# Recognition of a Methylosinus cupredoxin domain by a helical minibinder

Target, a cupredoxin domain-containing protein from Methylosinus: MGVLLASFSRAGDERVIDIGDFAFAPSEIRVETGVRIVFVNHDDTPHNVVERKGAFRSKALDTGESFSIVFDKPGEIIYFCGLHPQMTGKVIVSARSDRRG

Starting design, a 68-residue minibinder: VDEELLRAVRENLEFAVETNDFEEFQRVQSTFLEQVRGDPRLRREVAKIFAEYFEKLIKRRYFGIDAQ

In silico complex, binder last:
């Protein structure tokens, strides 16, 4: 319990990105491969989640609805709301560190 | 300005057509109609795109989805 834990998530964990006020919060996060990312819409209007190069696209999410995805490969994921393209965000995916323990 | 919005309309409707998802199509329509509520000219342009893609959705269901 006394270890310094970064604010990053590990494999098997879940990390939430809130959609509100026409923004993704946090707009940039760092996770390991295998972490489940859950987008939750709190705005009164629908939003979706679209990867910039087309790797994935969610359905439009009404208020309170969510979309989840797991990234299996390290890399940088840039995404936006296709219904409001100025809303952007980023996920930085790192390789697992479970071998170290 | 209008080009970016119209492009976004087409891209979201294309997804609904590709997935044969009538509910998604309606949700996209509602969202963009709200965005153009105060601009009658742009609303008419958006409505033309809705009609175009709705025809594609119907054609996919009845005439081409199984042939492709």

The site lies mostly in the target's loops: T45, P46 and N48, the stretch from R57 to D62, and the stretch from G82 to P85, with E65 contributed by a strand. It offers nonpolar surface at P46 and L83, charged side chains at R57, K59, D62 and E65, and backbone groups available for hydrogen bonding.

In the binder's first helix, A8 touches target P85, N12 hydrogen-bonds to N48, R57 and the G82 backbone, and F15 lies against R57 and K59. In the following loop, D21 forms a salt bridge with target K59. In the second helix, E24 and R27 hydrogen-bond to the target's A60 backbone, and R27 also pairs with D62 and E65. Binder V28, T31 and F32 gather around target L83, while Q35 hydrogen-bonds to the L83 backbone and to H84.

Nothing here is measured in a laboratory: all structures and outcomes are computed. Each mutation is made in, and compared with, the best design so far, called the working design.

## T31→V

Our model suggests that T31→V greatly enhances recognition of the target. In the binder's second helix, threonine touches target L83, whereas valine reaches both L83 and P46. The two side chains are similar in size and branching, but valine has a methyl group in place of the hydroxyl. This probably suits the nonpolar surroundings, where a hydroxyl would shed water without gaining a partner. The mutation is carried into the working design.

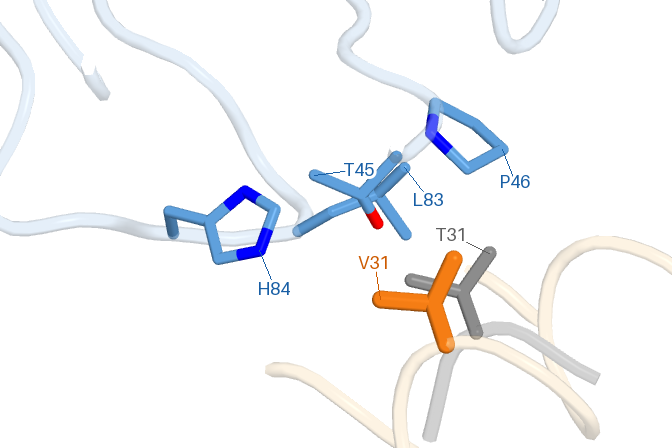
T31→V near target P46 and L83, with the old side chain in gray, the new one in orange and target residues in blue. In every panel, a dashed line is a polar contact in that particular model; a bond that most other predictions lack is treated as absent in the text.

## E24→D

The E24→D variant's affinity for the target is estimated to be higher than that of the working design. Aspartate, a methylene shorter, keeps the contact with target K59 and the hydrogen bond to the A60 backbone, but gives up the nonpolar contact with A60.

Other contacts shift too. Binder R27 comes to rest against D62 and moves near the like-charged K59, while the A8 contact with P85, the F15 contact with K59 and the D21 salt bridge to K59 disappear. These changes do not readily explain the gain, although a shorter side chain may hold the backbone hydrogen bond with less loss of freedom. D24 joins V31 in the working design.

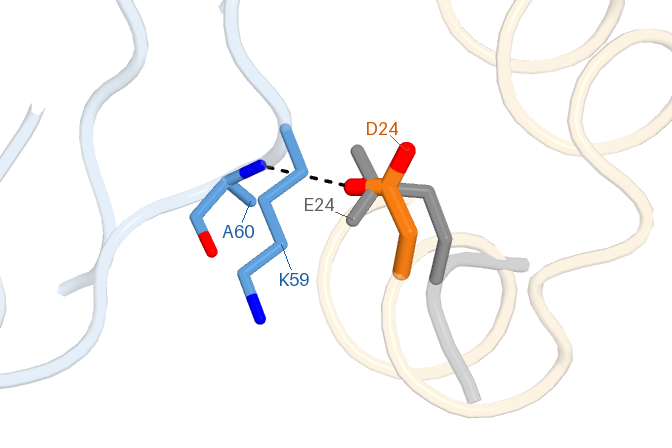
E24→D beside target K59 and A60.

## N12→Y

When N12→Y is modeled, the complex with the target is strongly destabilized, and the binder can no longer be placed reliably. Asparagine, in the first helix, hydrogen-bonds to target N48, R57 and the G82 backbone while nestling against G82 and L83. Its compact amide can both donate and accept hydrogen bonds. Tyrosine is probably too large for this space and holds its hydroxyl too far out to serve the same partners. N12 stays.

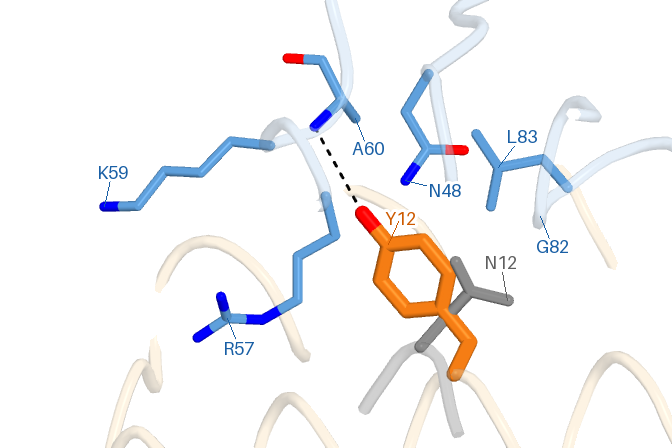
N12→Y among target N48, R57, G82 and L83.

## F15→D

Our model suggests that F15→D severely hinders recognition of the target. In the working design, this first-helix phenylalanine lies against target R57 and S58; aspartate touches only R57. A negative charge might seem a natural partner for arginine, but no salt bridge appears. The broad face of the ring is apparently worth more here than an opposite charge, and F15 is retained.

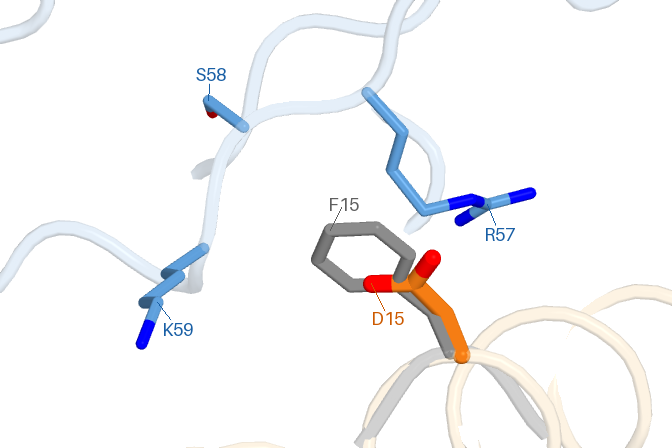
F15→D next to target R57, S58 and K59.

## V31→L

The V31→L variant's affinity is estimated to be far below that of the working design. Valine fits against target P46 and L83, whereas the leucine variant has no dependable binding arrangement. Leucine is also nonpolar, but it is longer and branches farther from the backbone, so it may crowd a space that valine already fills. V31 remains.

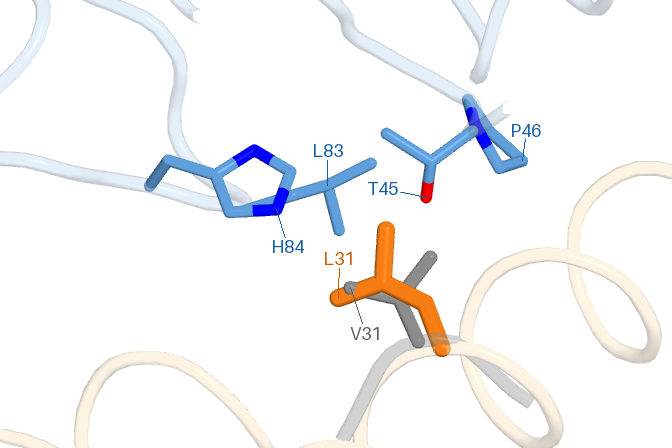
V31→L near target P46 and L83.

## F15→R

When F15→R is modeled, the complex is greatly weakened. The phenylalanine contacts with target R57 and S58 give way to an uncertain placement of the whole binder. Arginine removes the aromatic ring and brings a positive charge toward R57 and K59. Repulsion may contribute, but since aspartate also fares badly, loss of the ring is the simpler shared explanation. The mutation is discarded.

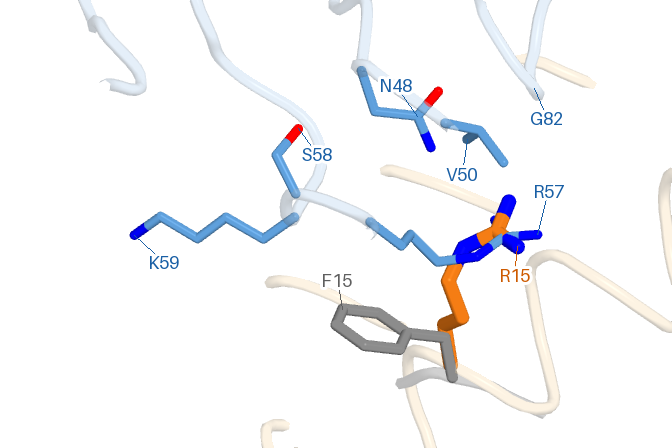
F15→R, laid onto the earlier design's pose, near target R57, S58 and K59.

## F32→V

Our model suggests that F32→V hinders recognition of the target. Phenylalanine reaches from the second helix to target L83, but valine makes no lasting contact with the target, presumably because it is too short. A salt bridge appears elsewhere, between binder E11 and target R57, without making up the difference. The working design keeps F32.

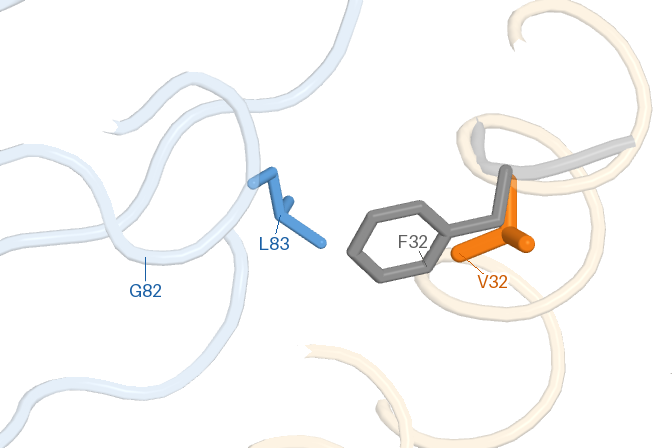
F32→V beside target G82 and L83.

## F15→M

The F15→M variant's affinity is estimated to be much lower than the working design's. Methionine touches target R57 and S58, just as phenylalanine does, yet binder N12 loses its hydrogen bond to R57. One interpretation is that the rigid, flat ring helps position the arginine for N12, which a flexible chain does less well. Touching the same residues need not mean recognizing them equally well. F15 stays.

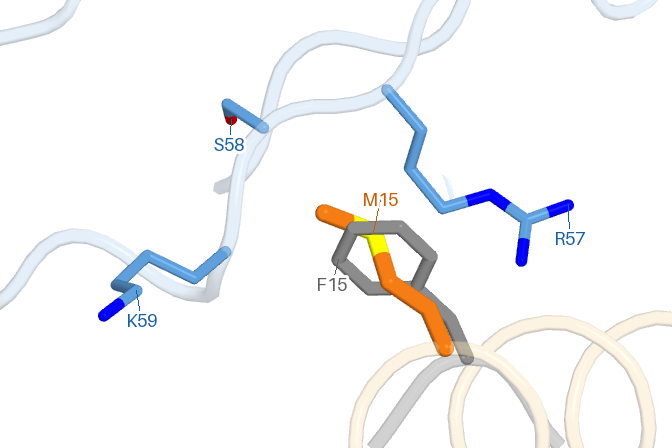
F15→M alongside target R57, S58 and K59.

## D24→S

When D24→S is modeled, the complex loses much of its stability. Serine preserves the hydrogen bond to the target's A60 backbone but lacks aspartate's contact with K59. The hydrogen bond alone therefore seems insufficient. Aspartate's greater reach and its negative charge near the lysine may both matter, although no salt bridge is assigned to that pair. D24 is kept.

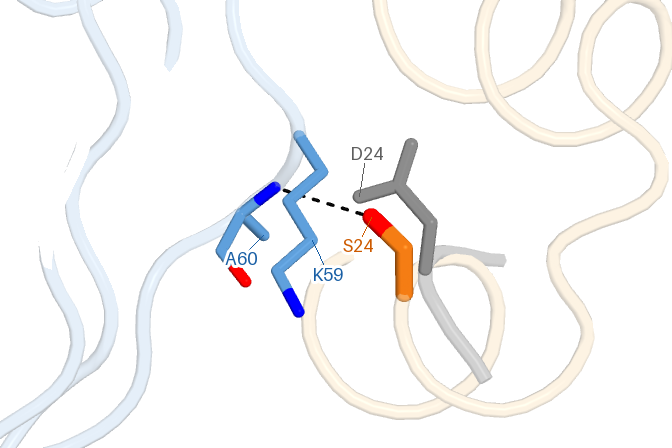
D24→S near target K59 and A60.

## F32→I

Our model suggests that F32→I impairs recognition of the target. Where phenylalanine rests against target L83, isoleucine only grazes it. As with valine, nonpolar character is preserved, but a side chain branched close to the backbone seems unable to cover the leucine as the ring does. The working design is unchanged.

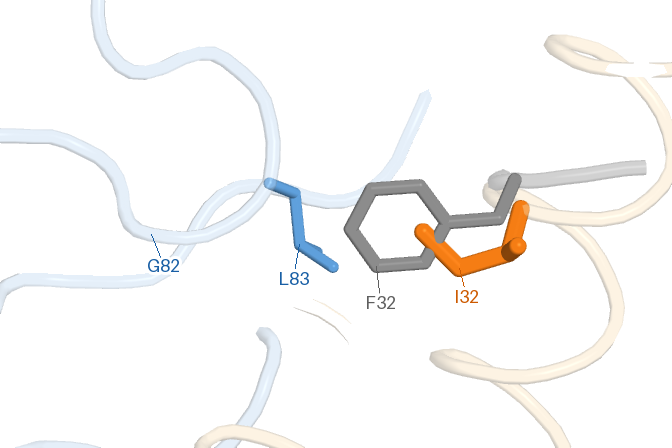
F32→I next to target G82 and L83.

## F32→N

The F32→N variant's affinity is estimated to fall far short of the working design's. Asparagine makes only marginal contact with target L83, much like isoleucine, yet the penalty is larger. Polarity is a plausible reason: a leucine side chain offers an amide no hydrogen bonds to replace those it makes with water. F32 is retained.

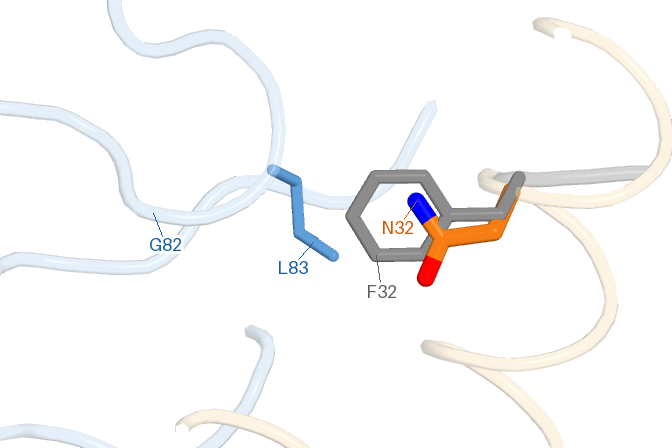
F32→N near target G82 and L83.

## F15→I

When F15→I is modeled, the complex is sharply destabilized. Isoleucine keeps the contact with target R57 but loses S58. Binder E18 gains a salt bridge to R57, while N12 loses its hydrogen bond to that arginine, as it does with methionine. This supports the inference that position 15 needs the ring's shape as well as its nonpolar character. The mutation is not adopted.

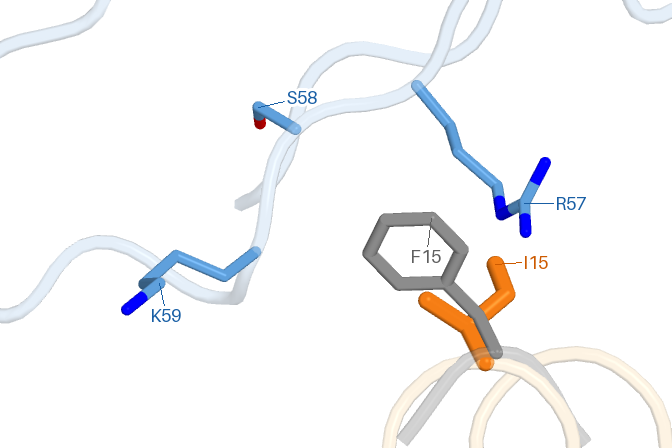
F15→I beside target R57, S58 and K59.

## D24→L

Our model suggests that D24→L greatly hinders recognition of the target, leaving the binder's position unresolved. Aspartate touches target K59 and hydrogen-bonds to the A60 backbone. Leucine has a similar branching pattern, but no charge and no side-chain capacity for hydrogen bonding. Together with the serine result, this points to a need for the carboxylate. D24 remains.

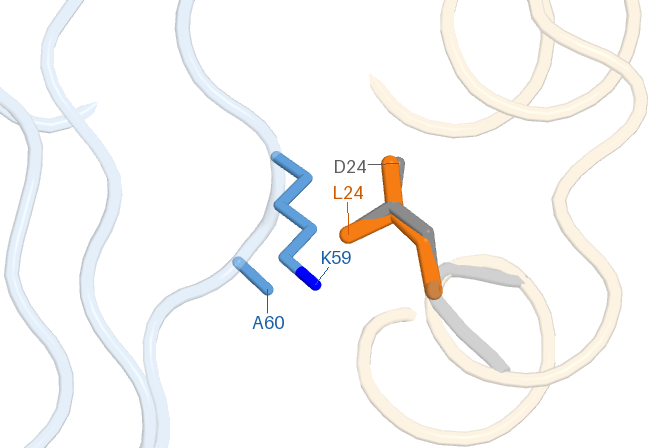
D24→L, laid onto the earlier design's pose, with target K59 and A60.

## F32→W

The F32→W variant's affinity is estimated to be far lower than that of the working design. Tryptophan contacts target L83 just as phenylalanine does, so the contacts do not explain the loss. The larger ring system may disturb the fit against the target or the packing of the binder's own helices. F32 stays in place.

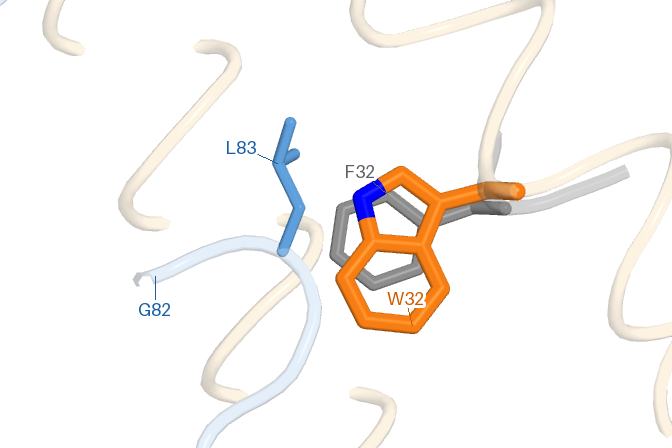
F32→W alongside target G82 and L83.

## F32→D

When F32→D is modeled, the complex is severely destabilized, and no trustworthy arrangement of the two proteins emerges. Aspartate replaces the ring that meets target L83 with a short, charged group that is costly to remove from water. As with asparagine, lost nonpolar surface and added polarity probably act together. The mutation is dropped.

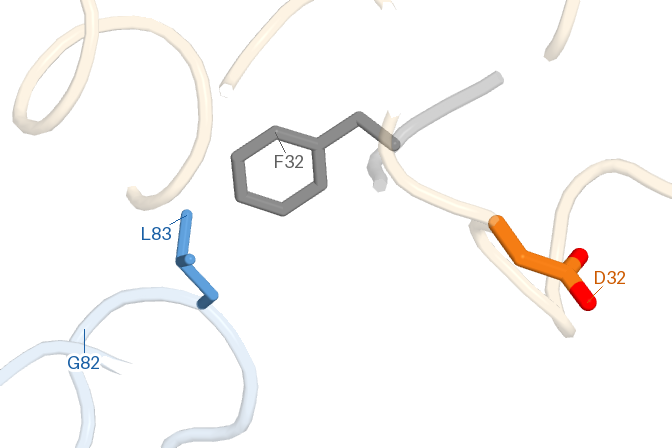
F32→D, laid onto the earlier design's pose, near target G82 and L83.

## V31→M

Our model suggests that V31→M strongly hinders recognition of the target. Valine's contacts with target P46 and L83 give way to a complex whose geometry is uncertain. Methionine is flexible, but like leucine it extends farther than valine, which reinforces the inference that room here is limited. V31 is kept.

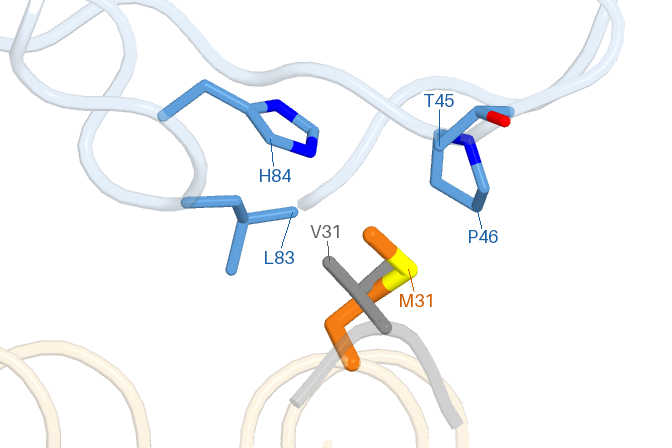
V31→M beside target P46 and L83.

## The final design

The best design overall carries E24→D + T31→V. It is predicted to bind far better than the starting design, and its interface is modeled with confidence.

Final sequence: VDEELLRAVRENLEFAVETNDFEDFQRVQSVFLEQVRGDPRLRREVAKIFAEYFEKLIKRRYFGIDAQ

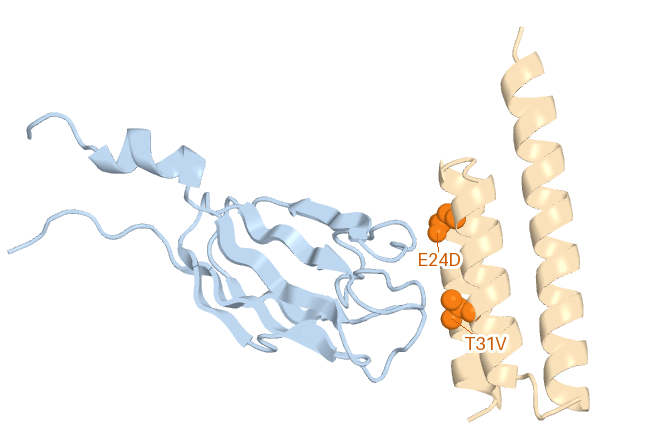
The whole final complex, with the target in pale blue, the binder in pale orange and the side chains of D24 and V31 as orange spheres.

## What this target wants from a binder

Around target P46 and L83, the predictions favor nonpolar side chains of closely matched size. Binder position 31 does best with valine, ahead of polar threonine and the longer leucine and methionine. Position 32 does best with phenylalanine: smaller nonpolar residues cost something, and tryptophan or small polar residues cost much more.

Near target R57, the predictions favor phenylalanine at binder position 15 over both charged and aliphatic replacements. They also favor asparagine at position 12, where it links N48, R57 and the G82 backbone, though only tyrosine is tested against it. At target K59 and A60, they favor an acidic residue at binder position 24, preferably aspartate.

Binder R27, which bonds to the A60 backbone and E65, completes the interface along with V28 and Q35 at target L83; these positions are not varied. The modeled results argue against adding bulk at positions 12, 31 and 32, giving up the phenylalanine rings at 15 and 32, or removing the carboxylate at 24. In these models, a new salt bridge elsewhere does not compensate for the loss of a well-fitted ring.